# Mutating an antibody Fv against RNF180

A tryptophan in a loop just beyond a short helix is the most distinctive residue of this site on the E3 ubiquitin-protein ligase RNF180 from lice (Phthiraptera). The target sequence may represent a single domain of the protein.

Target: MQVHSVKCRKCRFLLFLHPENTLNNAHAISISQQNINNVLCSTVQEDNLWFLQESNLPSWISDLVDKANWTKGKVHCPNCQSRLGSFDFISGNKCQCGNNLLPPVHIVKCKVDCHVKN

Starting Fv: VH: EVQLLESGGGLVQPGGSLRLSCAASGLTSPPYGATWVRQAPGKGLEWVSGISSSGGSTYYADSVKGRFTISRDNSKNTLYLQMNSLRAEDTAVYYCAKLSLLGGPKWYWGQGTLVTVSS VL: DIQMTQSPSSLSASVGDRVTITCRSSQGIKILLAWYQQKPEKAPQSLIYAASILQSGVPSRFSGSGSGTDFTLTISNLQPEDFATYYCQQFKSYPRTFGGGTKVEIK

In silico complex, binder last:
């Protein structure tokens, strides 16, 4: 276990504790330190993103999705409102490899900071 | 198979109270948004109340606000509607509906439970 | 509150017909509209989500279109099982209001 928490880069608000339980790659595989930069397929451009499955949304994201009635919208930090990513439950976006539907929620890696436990 | 089953309907006099329950089976994903919808005899559908997936936000139609309370117990996958100060115009079949995301967003509906308010 | 005006309130049609049902909102709701089918003495069933997305298991003869304030449900090649009442519902705001319904009857 390499990454223990993920915080908003702007305000340091704790977004995910134990992100291996919630954050995935574009093929819905849980992240780890070894998986953070793994190439999931040779053409994937989503390596700057972490994804979440609809079954594993933390409450602050599920509240945003509830307000949008599970369609699509933007993910903002609950503390400072910095734009962190997006969600889309209706477009059916696929990975560039064509084999998988992308998970419906994503966070942009450069908008957050990882904290690694020593 | 997703199944929703409402219970708790019946005959009650004006001013009385009833508590409706909606138990879900076949939904194994985390609880999502839920709602109550009613239909008076021979009439259309009327949205009554909604609750967020966490239970942190609740919403009501003006016609029931202050009299009805929606709640949920996610450990039992059960939705409730406490109905107080019932009036004749509350007579309806009450349906619960719950959101599932398997294969995209879809609302599943229960079979309904009849509430009759008359003296 | 957003009022949903559904028309016609009823219509008569024959098997094989193409029917069109409209729903108009009193305010812009983007694509945040759903369509439901209700057969007599049955619970409603989902048909269309987000104005145009066909729910799984719904026959392709059903289609939805529109955005903003004007929405349409179209049934091509009407079948005996399609004689039912149809409702629209907006998801833009609370209360999440329904249209008044359209009863489709056999001619």
């Amino acid at each position: 276990m390499q990454v223990h928490s993920v915080k908003c880069r702007k305000c340091r608000f704790l977004l995910f504790l134990h992100p291996e339980n919630t954050l995935n790659n574009a093929h819905a595989i849980s992240i780890s330190q070894q998986n953070i930069n793994n190439v999931l397929c040779s053409t994937v451009q989503e390596d700057n993103l972490w994804f979440l499955q609809e079954s594993n949304l933390p409450s602050w994201i599920s509240d945003l999705v509830d307000k949008a009635n599970w369609t699509k919208g933007k993910v903002h930090c609950p503390n400072c409102q910095s734009r962190l990513g997006s969600f889309d439950f209706i477009s059916g976006n696929k990975c560039q490899c064509g084999n998988n539907l992308l998970p419906p929620v994503h966070i942009v890696k450069c908008k957050v900071d990882c904290h690694v436990k020593n | 198979e997703v199944q929703l089953l409402e219970s708790g309907g019946g005959l009650v006099q004006p001013g009385g109270s009833l508590r409706l329950s909606c138990a879900a089976s076949g939904l194994t994903s985390p609880p999502y948004g839920a709602t109550w919808v009613r239909q008076a005899p021979g009439k259309g559908l009327e949205w009554v109340s909604g609750i967020s997936s966490s239970g942190g936000s609740t919403y009501y139609a003006d016609s029931v606000k202050g009299r009805f309370t929606i709640s949920r117990d996610n450990s039992k996958n059960t939705l409730y509607l406490q109905m107080n100060s019932l009036r004749a115009e509350d007579t309806a079949v009450y349906y619960c509906a719950k959101l599932s995301l398997l294969g995209g967003p879809k609302w599943y509906w229960g079979q309904g439970t009849l509430v009759t308010v008359s003296s | 509150d957003i009022q949903m005006t559904q028309s016609p309130s009823s219509l008569s049609a024959s098997v094989g017909d193409r029917v069109t049902i409209t729903c108009r909102s009193s305010q812009g709701i983007k694509i945040l509209l759903a369509w439901y089918q209700q057969k007599p003495e049955k619970a409603p069933q989902s048909l269309i989500y987000a104005a145009s997305i066909l729910q799984s298991g719904v026959p392709s003869r059903f289609s939805g279109s529109g955005s903003g304030t004007d929405f349409t449900l179209t049934i091509s090649n009407l079948q005996p099982e399609d004689f039912a009442t149809y409702y629209c519902q907006q998801f833009k705001s609370y209360p999440r209001t329904f249209g008044g319904g359209t009863k489709v009857e056999i001619k």

Numbering is sequential along each chain. Binder residues carry the prefix VH or VL, and unprefixed residues belong to the target. All structures are computed, and every binding outcome is inferred from those models rather than measured.

The tryptophan, W70, shares its loop with N69 and T71. The preceding helix presents S59, S62, D63, V65 and D66, while other loops supply E54 to L57, F89 and I90. In the starting model, VH Y32, VH L99 and VH L101 lie against W70, VH S53 hydrogen-bonds to D66, and VL meets N69, T71 and I90. Each step mutates the best design so far, called the incumbent, and is compared with it.

## 1. VL K92Y

VL K92Y probably brings a gain in predicted affinity. The CDR-L3 lysine has no stable contact with the target, and the tyrosine only grazes N69. Larger changes occur in the other chain: VH Y32 moves from W70 to L57 and S62, VH L101 loses E54 and W70, and VH L102 picks up E54. The benefit may therefore come from a shift in how the Fv sits, although the contacts do not establish a cause. The mutant becomes the incumbent.

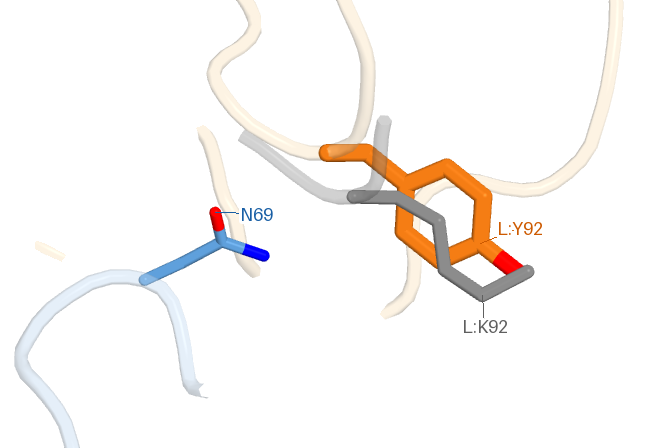
VL K92Y beside N69, with the old side chain in gray, the new one in orange and target residues in blue. The close-ups each come from a single predicted structure, whose polar contacts are dashed; only those that persist from model to model count as bonds in the text.

## 2. VL F91S

With the incumbent as the baseline, VL F91S sharply lowers predicted affinity. The phenylalanine, also in CDR-L3, rests against N69 and hydrogen-bonds to it through its own backbone. With serine, the model finds no reliable binding arrangement. Serine could in principle make the same backbone bond, which suggests that the ring supplies necessary packing or supports the loop's shape. Phenylalanine is retained.

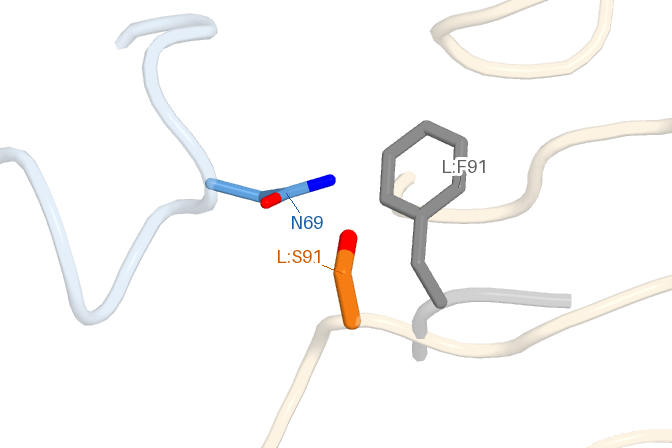
VL F91S beside N69.

## 3. VH S52R + VL Y94Q

VH S52R + VL Y94Q greatly weakens modelled binding. In CDR-H2, the serine only brushes D66, whereas the arginine packs against it, forms a salt bridge and hydrogen-bonds to its backbone. However, VH S53 loses its hydrogen bonds to D66, and VH G103 loses its backbone bond to E54. Some new packing on W70 and T71 does not make up the deficit.

Neither residue at VL 94 contacts the target steadily. The long arginine may displace a well-placed serine, but an indirect effect of the glutamine cannot be excluded. Both mutations are discarded.

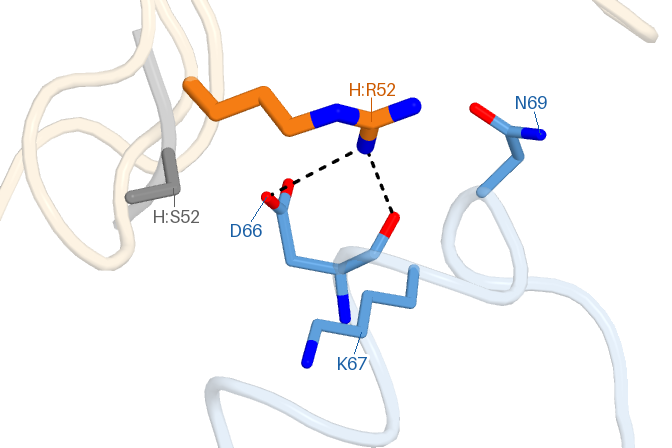
VH S52R with D66, K67 and N69.

## 4. VH L102P + VL F91Y

The prediction for VH L102P + VL F91Y is a large loss in affinity. The incumbent's CDR-H3 leucine lies against E54 and its CDR-L3 phenylalanine against N69, but the double mutant cannot be placed with confidence. Proline restricts the backbone, and tyrosine adds a hydroxyl that needs both room and a partner. This step cannot separate those effects, and neither mutation is kept.

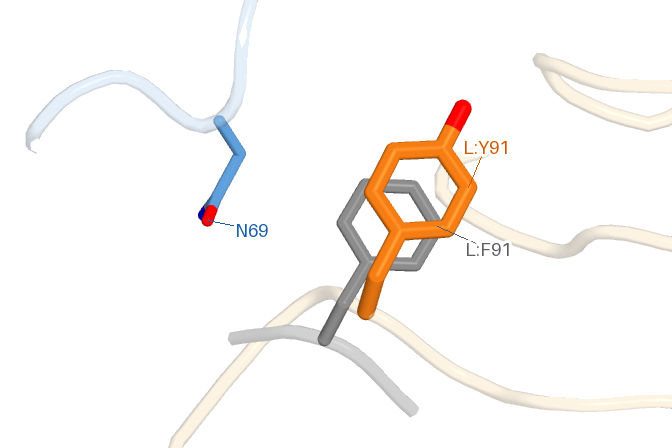
VL F91Y beside N69.

## 5. VH S29N

Relative to the incumbent, VH S29N keeps predicted affinity near baseline. The CDR-H1 serine packs against S55, while the asparagine touches it only lightly, and VH L101 regains E54. Either small polar side chain appears acceptable here. Serine stays.

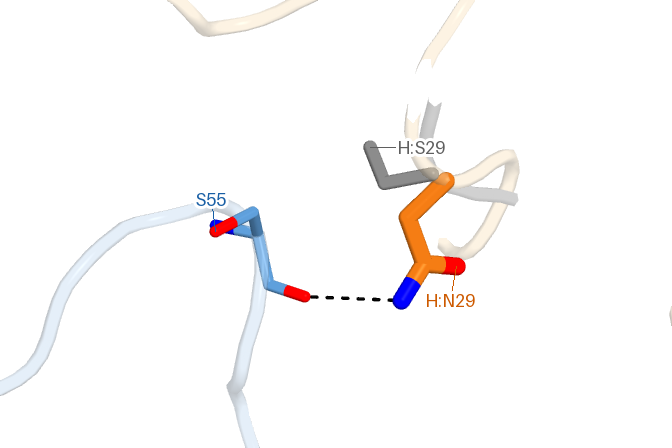
VH S29N beside S55.

## 6. VH Y32R + VH L99K

VH Y32R + VH L99K severely weakens predicted binding. The CDR-H1 tyrosine hydrogen-bonds to the E54 backbone and contacts L57 and S62, while the CDR-H3 leucine rests on W70. No dependable pose emerges once both become positively charged. Despite the acidic residues nearby, burying charges against L57 and W70 is plausibly costly, though the share of each mutation is unknown. The incumbent stands.

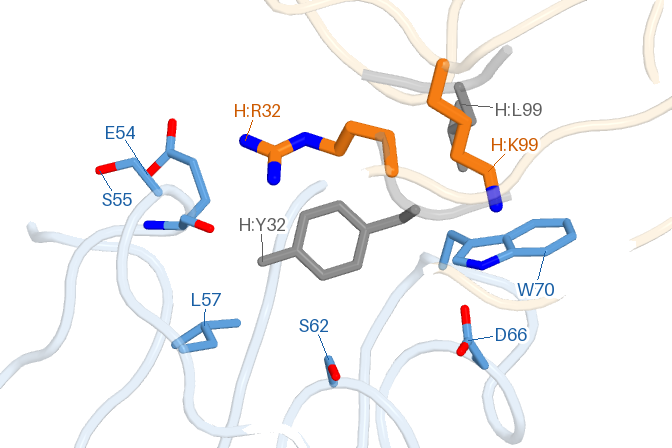
VH Y32R + VH L99K laid onto the earlier design's pose, with E54, S55, L57, S62, D66 and W70.

## 7. VL Y92I

VL Y92I probably causes a loss in computed affinity. The tyrosine's light touch on N69 disappears, although VH L101 recovers E54 and W70. Tyrosine thus outperforms both lysine and isoleucine, so hydrophobicity alone seems insufficient. Its ring may influence the seating of CDR-L3, but so faint a contact explains little. Tyrosine is retained.

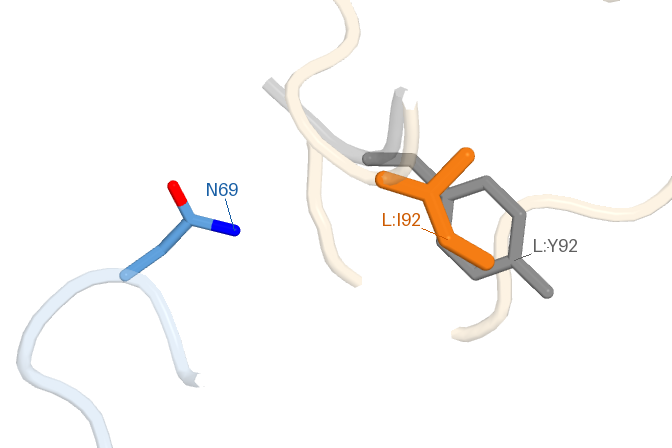
VL Y92I beside N69.

## 8. VL I53L

Against the incumbent, VL I53L lowers predicted affinity. The CDR-L2 isoleucine packs against I90, a contact that its isomer leucine fails to hold. Elsewhere, VH Y32 returns from L57 and S62 to W70, VH L101 gains E54 and W70, and VH W107 leaves W70. Branching close to the backbone may be what positions a nonpolar group against I90. Isoleucine stays.

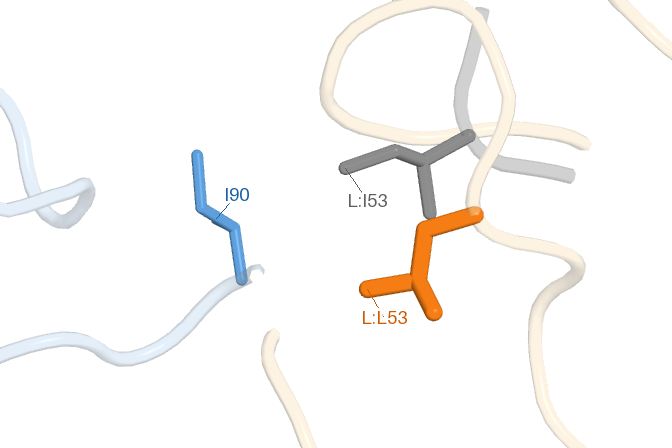
VL I53L beside I90.

## 9. VH L99I

VH L99I strengthens modelled binding. Both isomers pack against W70, but with isoleucine, VH L101 also reaches the tryptophan. The β-branched side chain may fit the indole better or settle CDR-H3 around it, while keeping the contact nonpolar. The mutation joins VL K92Y in the new incumbent.

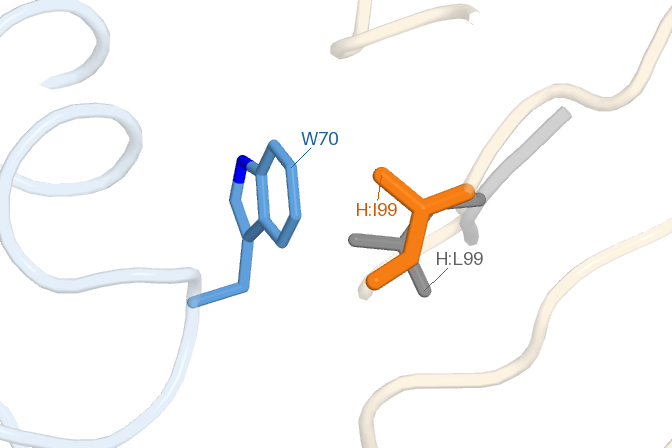
VH L99I beside W70.

## 10. VL F91Y

The expected result of VL F91Y alone is a large loss in affinity. Tyrosine preserves both the packing and the backbone hydrogen bond with N69. However, the bond from the VH G103 backbone to E54 is lost, as is that from framework residue VL Y49 to the N69 backbone.

The added hydroxyl apparently disturbs the surrounding interface. Together with the serine result, this suggests a closely fitted space that suits an unsubstituted ring. It also shows that the loss in step 4 need not be due to proline. The mutation is discarded.

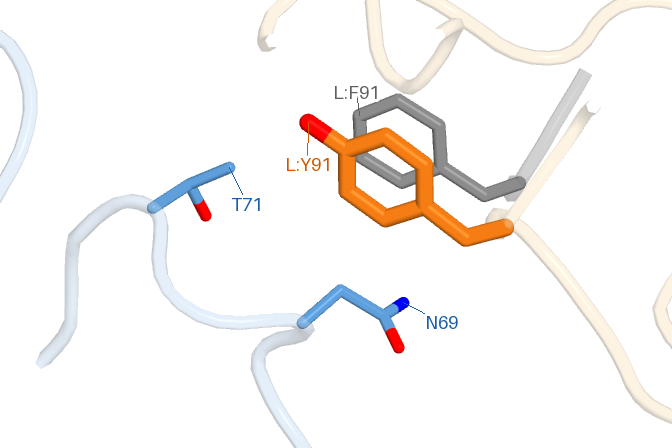
VL F91Y with N69 and T71.

## 11. VH I99F + VL F91N

With the incumbent as the reference, VH I99F + VL F91N sharply lowers predicted affinity. The mutations replace residues that contact W70 and N69, respectively, and the resulting complex has no trustworthy pose. Asparagine removes a ring already seen to be sensitive, which could suffice. Phenylalanine might also crowd W70, but its effect is not isolated. Neither is carried forward.

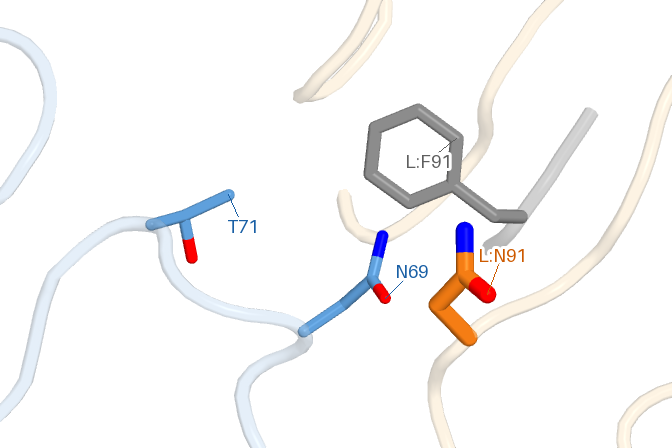
VL F91N with N69 and T71.

## 12. VH L102M

VH L102M leaves modelled binding essentially as it is. Leucine lies against E54, and the longer, more flexible methionine reaches S55 as well. Extra contact with this polar loop evidently adds little. Leucine remains in the incumbent.

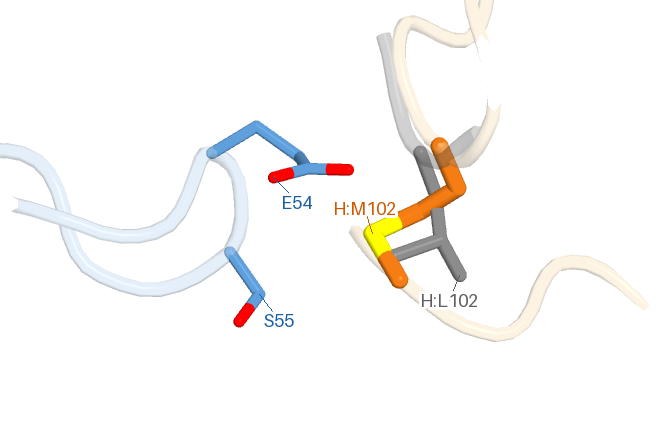
VH L102M with E54 and S55.

## 13. VH G33A + VH S54Y

VH G33A + VH S54Y probably yields a gain in predicted affinity. In CDR-H1, glycine only skims D66 and W70, whereas alanine packs against W70. In CDR-H2, serine's hydrogen bond to D63 gives way to tyrosine packing along the helix at S59 and S62. VH L102 also gains S55.

The methyl group may fill a small gap beside the indole, and the ring may cover helical surface left accessible by the small serines. Credit cannot be divided between the two mutations, and both are kept.

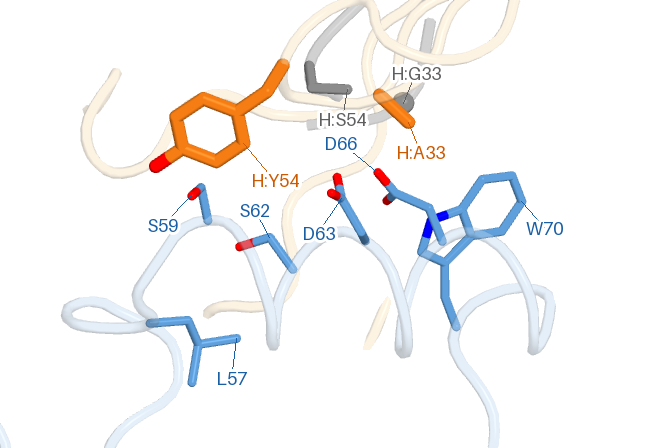
VH G33A + VH S54Y with L57, S59, S62, D63, D66 and W70.

## 14. VH I99L + VL R96Y

Compared with the incumbent, VH I99L + VL R96Y greatly lowers predicted affinity. The isoleucine contacts W70 and the CDR-L3 arginine hydrogen-bonds to N69, but the mutant's placement is too uncertain to assign contacts. Earlier designs dock with leucine at VH 99, so suspicion falls mainly on replacing the flexible arginine donor with a rigid ring. That remains an inference from a double mutant, and both changes are dropped.

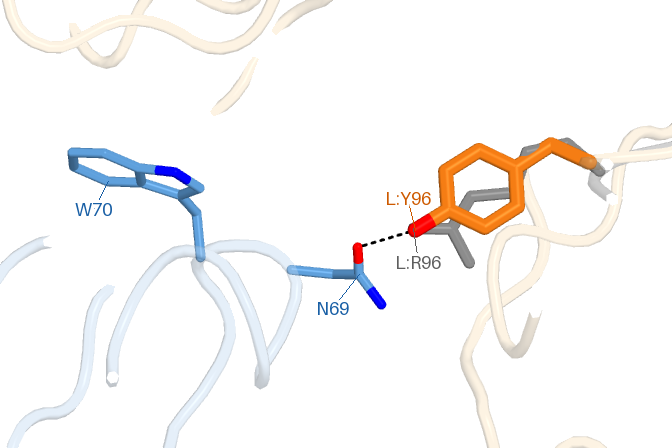
VL R96Y with N69 and W70.

## What the predictions favor

The best design comes from step 13 and carries VH G33A + VH S54Y + VH L99I + VL K92Y. It is predicted to bind far better than the starting Fv, and its modelled interface is of moderate confidence.

Final Fv: VH: EVQLLESGGGLVQPGGSLRLSCAASGLTSPPYAATWVRQAPGKGLEWVSGISSYGGSTYYADSVKGRFTISRDNSKNTLYLQMNSLRAEDTAVYYCAKISLLGGPKWYWGQGTLVTVSS VL: DIQMTQSPSSLSASVGDRVTITCRSSQGIKILLAWYQQKPEKAPQSLIYAASILQSGVPSRFSGSGSGTDFTLTISNLQPEDFATYYCQQFYSYPRTFGGGTKVEIK

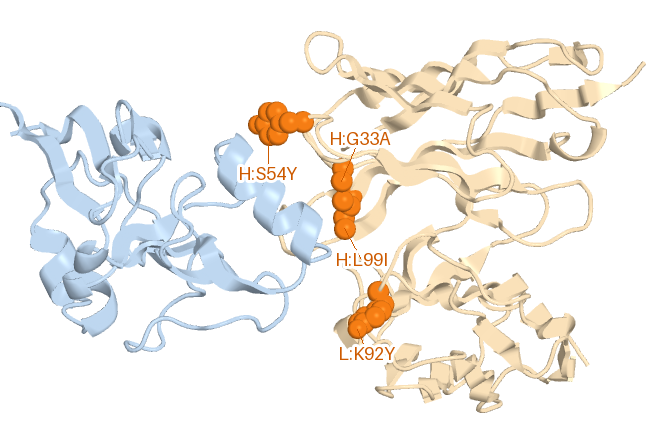
The final complex, with the target in pale blue, the binder in pale orange and side chains that differ from the start as orange spheres.

The predictions favor nonpolar packing around W70, supplied by VH A33, VH I99, VH L101 and VH W107, with isoleucine preferred to leucine at VH 99. The neighboring F89 and I90 surface takes VH L101, VH P105, VL Y49 and a β-branched VL I53.

At N69, the models favor phenylalanine at VL 91 and hydrogen bonds from its backbone, VL Y49 and VL R96. Tyrosine is the best residue tried at VL 92, despite little direct contact. Along the helix, the favored design has small serines at VH 52 and 53 against D66 and a tyrosine at VH 54 over S59 and S62. The E54 and S55 loop tolerates conservative changes at VH 29 and 102, while both variants that lose the VH G103 bond to E54 fare much worse.

The clearest changes to avoid are shrinking or hydroxylating VL F91 and exchanging VL I53 for leucine. Paired mutations also caution against positive charges at VH 32, 52 and 99 and against replacing VL R96. Even a new salt bridge can accompany weaker predicted binding when established hydrogen bonds are lost.